# Redesigning a nanobody against a NIPSNAP family protein

Our target is a NIPSNAP family protein from Pseudomonas gingeri.

Target sequence: MITCHVKYVIDPYQLADFEAYSRAWIRIVERLGGTHHGYFLPSEGASNIAYCLFSFASLADYESYRHIALTDPESAALVASVMEKKFILSYERSFMRPLLP

Starting nanobody, numbered sequentially along the chain: EVQLQASGGGLVQAGGSLRLSCAASGSIIKLYIMAWYRQSPGKERELVAKSFQKVTDYADSVKGRFTISNDAAKNTVDLQMNSLKPEDTAVYYCNAENPFLPGNSPGGDDVWGQGTQVTVSS

Predicted starting complex, target first:
């Protein structure tokens, strides 16, 4: 099992758009064979930093997911909305080994 | 495998126009984020324009002067540059990015073309 950690730098004045984006990705990742562990939005501290975590059985399964997402209309619409509205300024992705109870 | 070929650079006087072209397969143009970047001496590489399907975006410094356009039938992504200024002098690079998870992906989702020099004389 491998977990993808994503750190987002977001526009703090467009949190509603980021939240809608995040809810859609939770559904899409689950539909495309992943396990989504949720998004973590600003509360106390930095107003412009958010995280998400999701897992696949392997990096190979993650790569398959990316290829399927490339042709998925809902995923394409989310990419277009970020380009149009610019609520995500940057992000960083890391792959981690999960240690769970 | 994605392969990019950029062309169209040259020397032009301020106020002039130039059209850069990036050759890429039609499937890449349809499915990837296509972009033009530039790098001036002593500066970091910067985004100039990007295109995904019908959505385009431009750096503030080039809005209204530059136009990115896709032609899947000709397998090209073009950058039309009008009202050129000396500060537009740079090496221009074509880029294709997998749109799903752009950036820090292991194994390199990004493909870069070779740069083409644009020089704008005052």
């Amino acid at each position: 099992m491998i977990t993808c950690h994503v750190k987002y730098v977001i526009d703090p004045y467009q949190l509603a758009d980021f939240e809608a984006y995040s809810r859609a990705w939770i559904r899409i990742v689950e539909r495309l064979g992943g396990t989504h562990h949720g998004y973590f939005l600003p509360s106390e501290g930095a107003s412009n930093i958010a995280y998400c975590l999701f897992s696949f059985a392997s990096l190979a399964d993650y790569e398959s997911y990316r290829h399927i997402a490339l042709t998925d209309p809902e995923s394409a619409a989310l990419v277009a909305s970020v380009m149009e509205k610019k609520f995500i300024l940057s992000y960083e992705r890391s792959f981690m080994r999960p240690l769970l109870p | 495998e994605v392969q990019l070929q950029a062309s169209g650079g040259g020397l032009v006087q301020a106020g002039g126009s130039l059209r850069l072209s990036c050759a890429a397969s039609g499937s890449i143009i349809k499915l990837y984020i296509m972009a033009w970047y530039r790098q001036s001496p002593g500066k970091e590489r910067e985004l100039v324009a990007k295109s995904f399907q019908k959505v385009t975006d431009y750096a503030d410094s080039v809005k209204g002067r530059f136009t990115i356009s896709n032609d899947a039938a000709k397998n090209t992504v073009d950058l039309q540059m009008n009202s050129l200024k000396p500060e537009d002098t740079a090496v221009y690079y074509c880029n294709a990015e997998n749109p799903f998870l752009p950036g820090n992906s292991p194994g390199g989702d990004d493909v870069w073309g070779q740069g083409t020099q644009v020089t704008v004389s005052s």

Every structure and binding effect we discuss is computed, and nothing has been measured.

## P102L and S105Y

We begin in the binder's CDR3 loop with P102L and S105Y, and this variant is predicted to bind about as well as the start. Leu102 keeps the proline's contact with the target's Tyr91 and adds a backbone hydrogen bond to its Arg93. Ser105 only grazes that arginine, whereas Tyr105 hydrogen-bonds to the target's Glu63 and lies against its Arg66. The binder's Tyr32 also picks up the target's Leu70. So extra contacts need not add up to a better design, and the starting nanobody remains our incumbent, the design to beat.

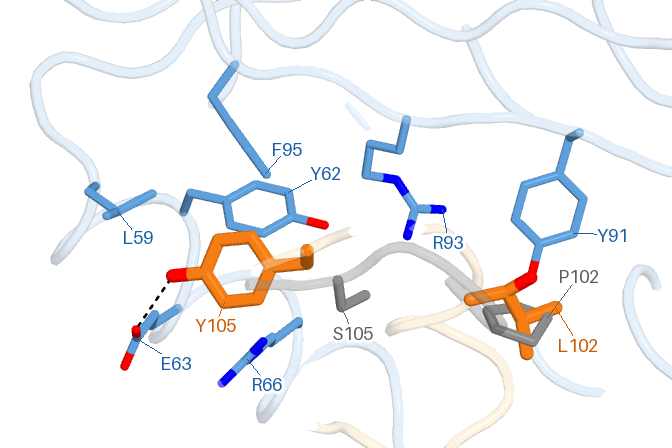
P102L and S105Y near the target's Glu63, Arg66, Tyr91 and Arg93, with old side chains in gray, new ones in orange and target residues in blue. Throughout, dashed lines are the polar contacts of just the one model drawn; only those that persist from model to model count as bonds in the text.

## I29T and L31A

Over in CDR1, I29T and L31A leave predicted binding essentially unchanged. Binder position 29 has no lasting contact with the target as either isoleucine or threonine. At position 31, leucine just brushes the target's Leu70, and the smaller alanine settles against it. Little changes at the interface, and neither replacement is carried forward.

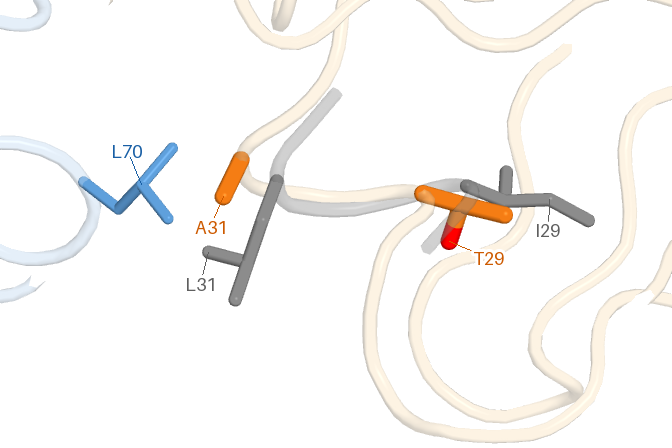
L31A and I29T, shown with the target's Leu70.

## F52Y and L101N

Now take F52Y in CDR2 with L101N in CDR3: this variant is a far better predicted binder. Tyr52 covers the same helical patch of the target as Phe52, made of Ala76, Val79, Ala80 and Met83. Leu101 rests on the target's Tyr62 and Arg66 and makes a backbone hydrogen bond to its Arg93, while Asn101 keeps only a faint touch on Arg66. The binder's Ile33 also loses its hold on Val79 and Met83.

Notice that these changes are losses, so the contacts don't explain the gain. Tyrosine does preserve a flat ring against a nonpolar surface while adding a hydroxyl that could face water, but we cannot say which replacement deserves the credit. Both go into the new incumbent.

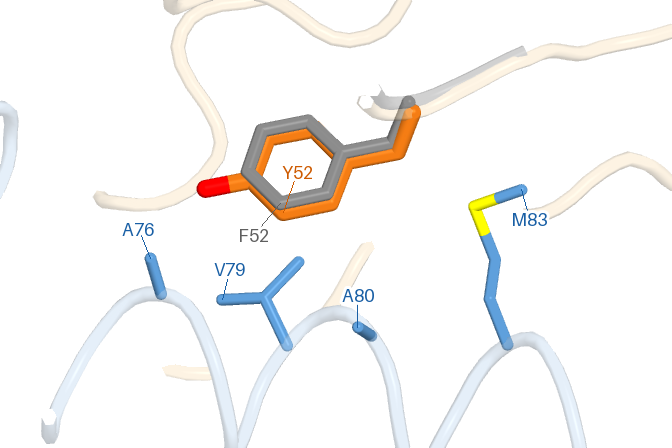
F52Y against the target's Ala76, Val79, Ala80 and Met83.

## Y52H and N104T

With Y52H and N104T, the nanobody is predicted to bind far worse than the incumbent. It has no reliable placement on the target, so we can reason only from the old contacts. The binder's Asn104, in CDR3, has no stable partner, while its Tyr52 covers the nonpolar patch running from the target's Ala76 to Met83. The smaller, more polar histidine is therefore the likelier culprit, though the pair doesn't isolate it.

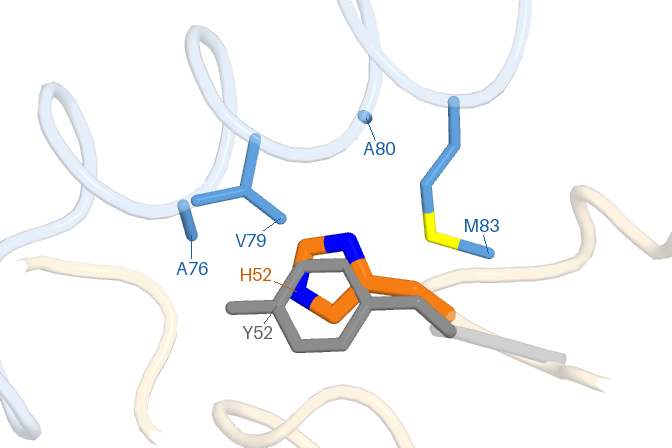
Y52H beside the target's Ala76, Val79, Ala80 and Met83.

## L31V and Y52R

Pairing L31V with Y52R gives a much poorer predicted binder, again without a trustworthy pose. In the incumbent, Leu31 leans on the target's Leu70 and Thr71, and valine has less reach. Arginine at binder position 52 puts a flexible, charged chain where a ring meets alanine, valine and methionine. That looks like a chemical mismatch, although either replacement could contribute.

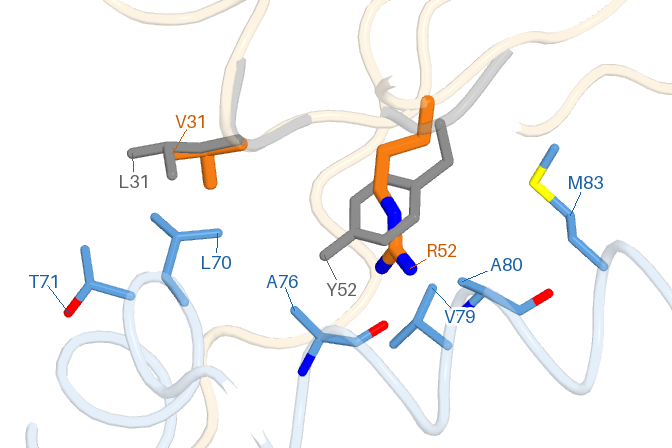
Y52R and L31V, laid onto the earlier design's pose, with the target's Leu70, Thr71, Ala76, Val79, Ala80 and Met83.

## Y32T and Y52H

What about Y32T together with Y52H? This variant is predicted to bind far worse, and its position on the target is uncertain. It gives up the CDR1 ring that touches the target's Leu70 as well as the CDR2 tyrosine. Histidine at 52 has now fared badly with two different partners, which strengthens our suspicion of it and leaves the cost of Y32T unknown.

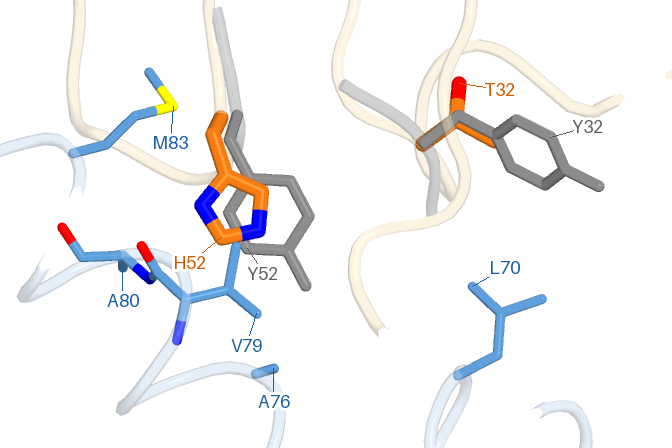
Y52H and Y32T, superimposed on the earlier design's pose, near the target's Leu70, Ala76, Val79, Ala80 and Met83.

## V55M and D57E

V55M and D57E, both in CDR2, make a far poorer predicted binder, with no dependable complex to inspect. The incumbent's Val55 sits against the target's Ala80, Met83 and Glu84, and its Asp57 forms a salt bridge with the target's Lys86. Each replacement keeps the general chemistry, nonpolar or acidic, but lengthens the side chain. One reading is that this end of the target helix is sensitive to fit as well as to charge.

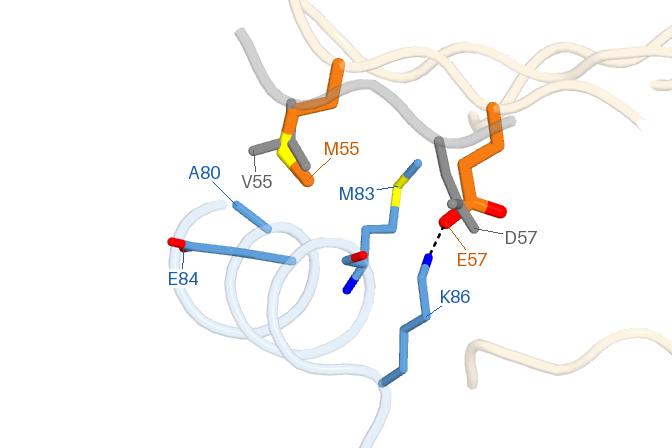
V55M and D57E with the target's Ala80, Met83, Glu84 and Lys86.

## P106A and G107R

Back in CDR3, the variant carrying P106A and G107R is predicted to bind about the same as the incumbent. Neither proline nor alanine at 106 holds on to the target. Gly107 has no steady contact either, and Arg107 only skims the target's Glu63. Opposite charges come near each other without forming a salt bridge, and the incumbent stays.

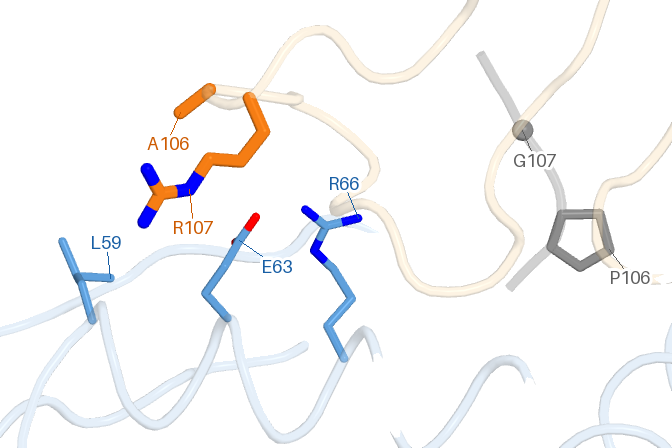
G107R and P106A near the target's Leu59, Glu63 and Arg66, with the old binder laid onto the new pose.

## Y52W and D57Y

Next come Y52W and D57Y, and the result is predicted to bind much worse. No convincing pose emerges. Tryptophan keeps binder position 52 aromatic, but it may be too bulky for the patch around the target's Ala76 and Ala80. Meanwhile, tyrosine at 57 removes the negative charge that pairs with the target's Lys86. Either could account for the loss.

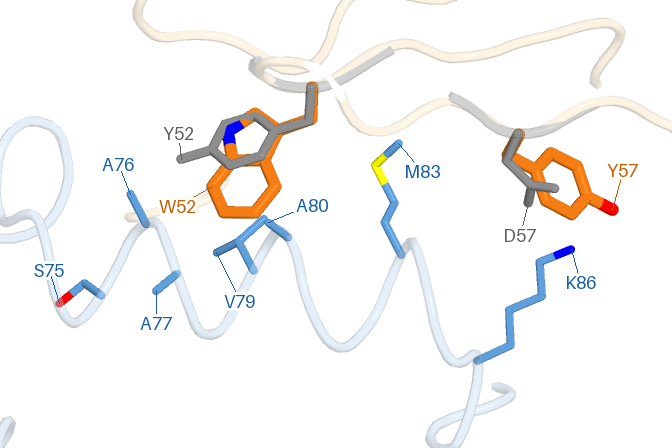
Y52W and D57Y, placed on the earlier design's pose, with target residues including Ala76, Val79, Ala80, Met83 and Lys86.

## F100D and S105V

The CDR3 replacements F100D and S105V yield a poorer predicted binder. Consider what the incumbent's Phe100 does: it nestles among the target's Trp25, Arg66, Ala69, Leu70, Ser75 and Val79. Asp100 goes elsewhere, contacting and hydrogen-bonding to the target's Tyr91 and forming a salt bridge with its Arg93.

Val105, replacing a serine with no steady contact, moves into much of the vacated site, meeting the target's Trp25, Tyr65, Arg66, Ala69 and Leu70. The binder's Pro102 gains the target's Val82 and Tyr91, while the binder's Leu31 loses Leu70. The site appears to attract nonpolar side chains, and this rearrangement seems not to make up for the missing ring.

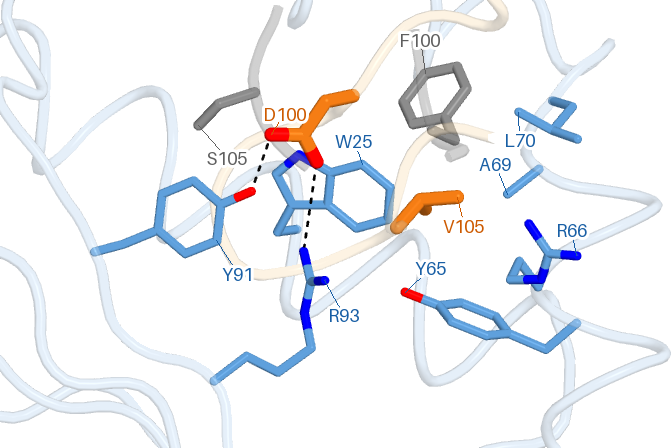
F100D and S105V with the target's Trp25, Tyr65, Arg66, Ala69, Leu70, Tyr91 and Arg93, the old binder overlaid on the new pose.

## L31F and Y52K

Combine L31F with Y52K, and we have a far poorer predicted binder that cannot be placed with confidence. Phenylalanine enlarges the CDR1 side chain facing the target's Leu70 and Thr71. Lysine, like arginine before it, brings a charge to the nonpolar patch under the binder's Tyr52. Every variant so far that replaces this tyrosine falls sharply, which points to position 52 even though it never changes alone.

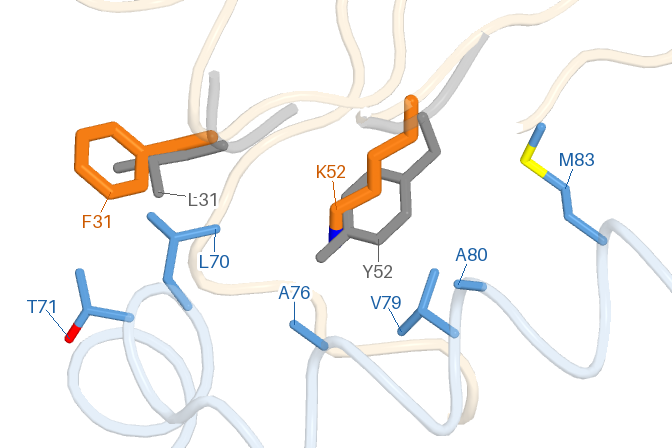
Y52K and L31F, laid onto the earlier design's pose, beside the target's Leu70, Thr71, Ala76, Val79, Ala80 and Met83.

## V55M and S105H

A variant with V55M and S105H is predicted to bind worse. Met55 reaches the same target residues as valine, namely Ala80, Met83 and Glu84, and His105 stays as unengaged as the serine. Elsewhere, the binder's Asn98 gains the target's Leu70, and the binder's Phe100 slips off the target's Arg66. Both variants containing Met55 lose ground, so the compact valine may fit better. The earlier, steeper drop hints that D57E carries a cost of its own.

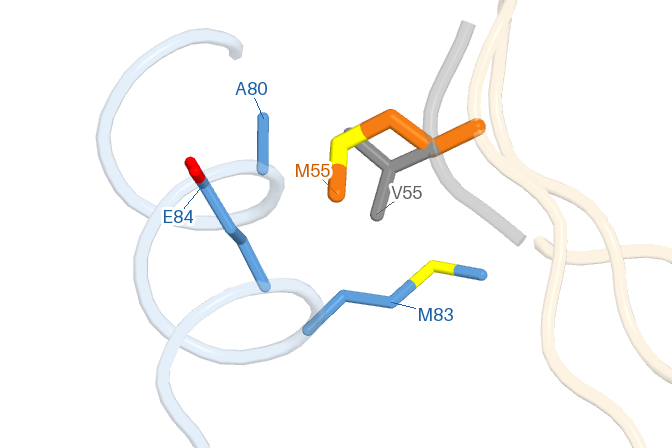
V55M against the target's Ala80, Met83 and Glu84.

## I33F and N104R

I33F in CDR1 and N104R in CDR3 produce a better predicted binder. The incumbent's Ile33 hardly reaches the target's Val79, but Phe33 presses against both Val79 and Met83, as the binder's Tyr52 lets go of that methionine. Arg104 makes a glancing contact with the target's Tyr91, where asparagine has no steady partner.

The larger ring plausibly fills space over the nonpolar face of the helix, though we can't separate its effect from the arginine's. This variant becomes the incumbent, adding both replacements to F52Y and L101N.

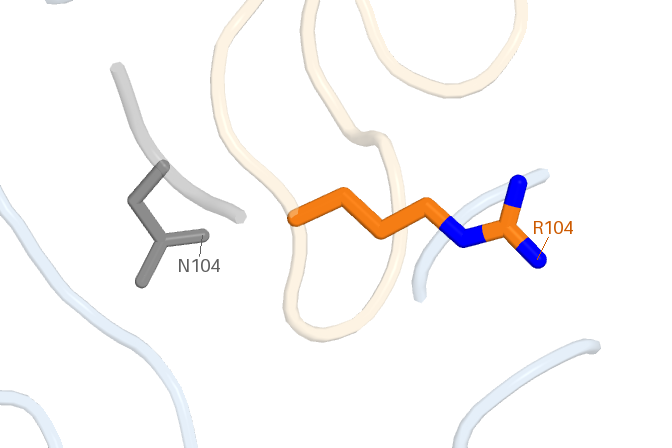
N104R, with the old binder laid onto the new pose and no target residue close enough to be drawn.

## N98P and F100W

With N98P and F100W in CDR3, the design is predicted to bind worse than this new incumbent. Pro98 loses the asparagine's light touch on the target's Leu70, and the pose shifts. Trp100 leaves the phenylalanine's site and lies against the target's Tyr8 and Tyr91. The binder's Asn101 and Pro102 now meet the target's Trp25, with Pro102 also reaching the target's Phe54. Perhaps tryptophan is too large for the original site, or perhaps proline redirects the loop.

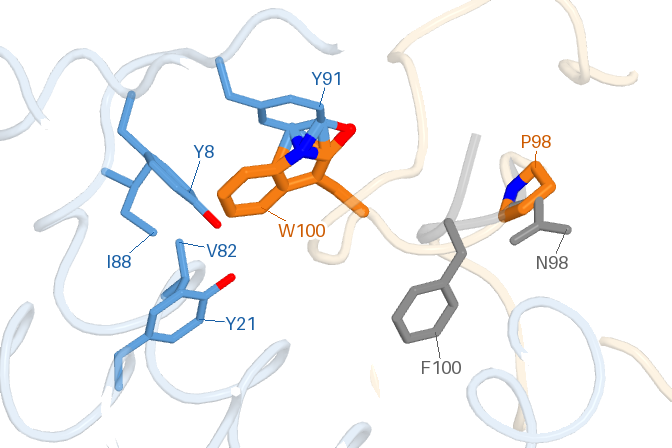
F100W and N98P among the target's Tyr8, Tyr21, Val82, Ile88 and Tyr91, with the old binder superimposed on the new pose.

## V55F and F100W

Putting V55F alongside F100W makes a much poorer predicted binder, one with no credible docking arrangement. Both replacements add bulk where the incumbent already makes contact: Val55 against the target's Ala80, Met83 and Glu84, and Phe100 in the site lined by the target's Trp25 and Leu70. Crowding is a reasonable guess, consistent with the earlier variants that enlarge these positions.

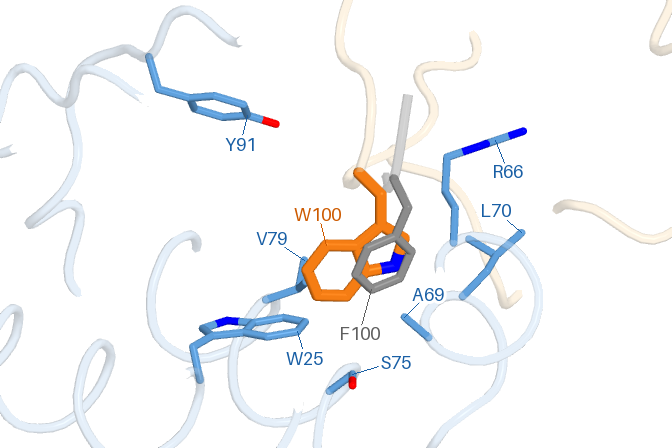
F100W with the target's Trp25, Arg66, Ala69, Leu70, Ser75, Val79 and Tyr91.

## F33D and P106S

The variant with F33D and P106S is predicted to bind far worse, and it offers no reliable pose. The binder's Pro106 has no lasting target contact, although serine could loosen CDR3. The more direct suspect is Asp33, which trades the ring on the target's Val79 and Met83 for a short, charged side chain. Burying a carboxylate against nonpolar groups is generally costly.

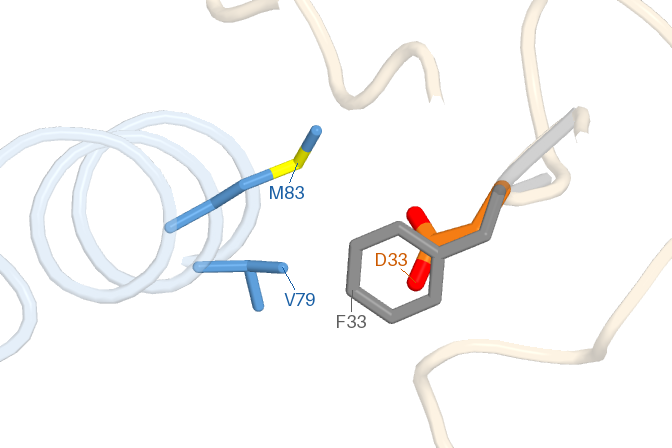
F33D, laid onto the earlier design's pose, next to the target's Val79 and Met83.

## L31Y and G103Y

Now L31Y in CDR1 joins G103Y in CDR3, and the variant is predicted to bind better. Tyr31 keeps the leucine's contacts with the target's Leu70 and Thr71. Where Gly103 has no steady partner, Tyr103 lies against the target's Glu63 and hydrogen-bonds to it. The binder's Pro102 also gains Glu63, while its Pro99 loses the target's Val79.

Tyrosine can offer a glutamate both a ring to rest on and a hydrogen-bond donor. That may explain the gain, but the broader side chain at 31 could contribute too. We keep both replacements.

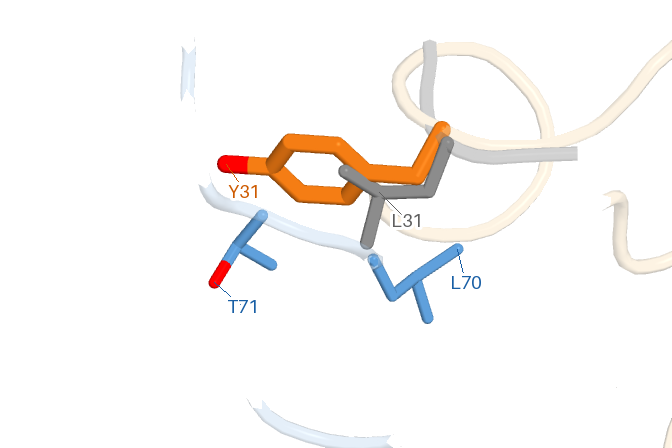
L31Y beside the target's Leu70 and Thr71.

## The design with L31Y, I33F, F52Y, L101N, G103Y and N104R

This incumbent is our best design overall. It is a far better predicted binder than the start, and its interface is modelled with confidence.

Final sequence: EVQLQASGGGLVQAGGSLRLSCAASGSIIKYYFMAWYRQSPGKERELVAKSYQKVTDYADSVKGRFTISNDAAKNTVDLQMNSLKPEDTAVYYCNAENPFNPYRSPGGDDVWGQGTQVTVSS

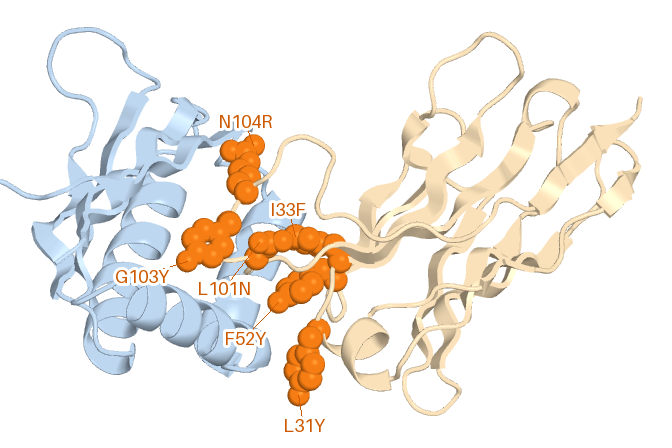
The whole final complex, with the target in pale blue, the binder in pale orange and side chains that differ from the start as orange spheres.

## What this target wants from a binder

So what do the predictions favor? Remember that the replacements come in pairs, so preferences at single positions are inferences. The main theme is aromatic rings of moderate size on the target's largely nonpolar helical surface. The binder's Phe100 occupies the site formed by Trp25, Arg66, Ala69, Leu70, Ser75 and Val79. Its Tyr52 covers the target's Ala76, Val79 and Ala80, and its Phe33 covers Val79 and Met83, with the binder's Lys50 also against that methionine.

Around this core, the predictions favor a compact valine at binder position 55 and an aspartate at 57 to pair with the target's Lys86. The binder's Tyr31 and Tyr32 both rest on the target's Leu70. In CDR3, Pro99 and Phe100 make backbone hydrogen bonds to the target's Arg66, and Pro102 lies against its Tyr62, Glu63 and Arg66. Hydrogen-bond donors appear to suit the next positions, with Tyr103 engaging the target's Glu63, and Arg104 the backbone of the target's Tyr91.

The predictions argue against a charge in place of the rings at binder positions 33, 52 and 100, against histidine at 52, and against tryptophan at 52 or 100. They also disfavor larger side chains at 55 and 57. Changes at 29, 106 and 107, which have little contact with the target, show no benefit. Above all, they favor side chains of suitable size and polarity at the core over simply collecting more contacts.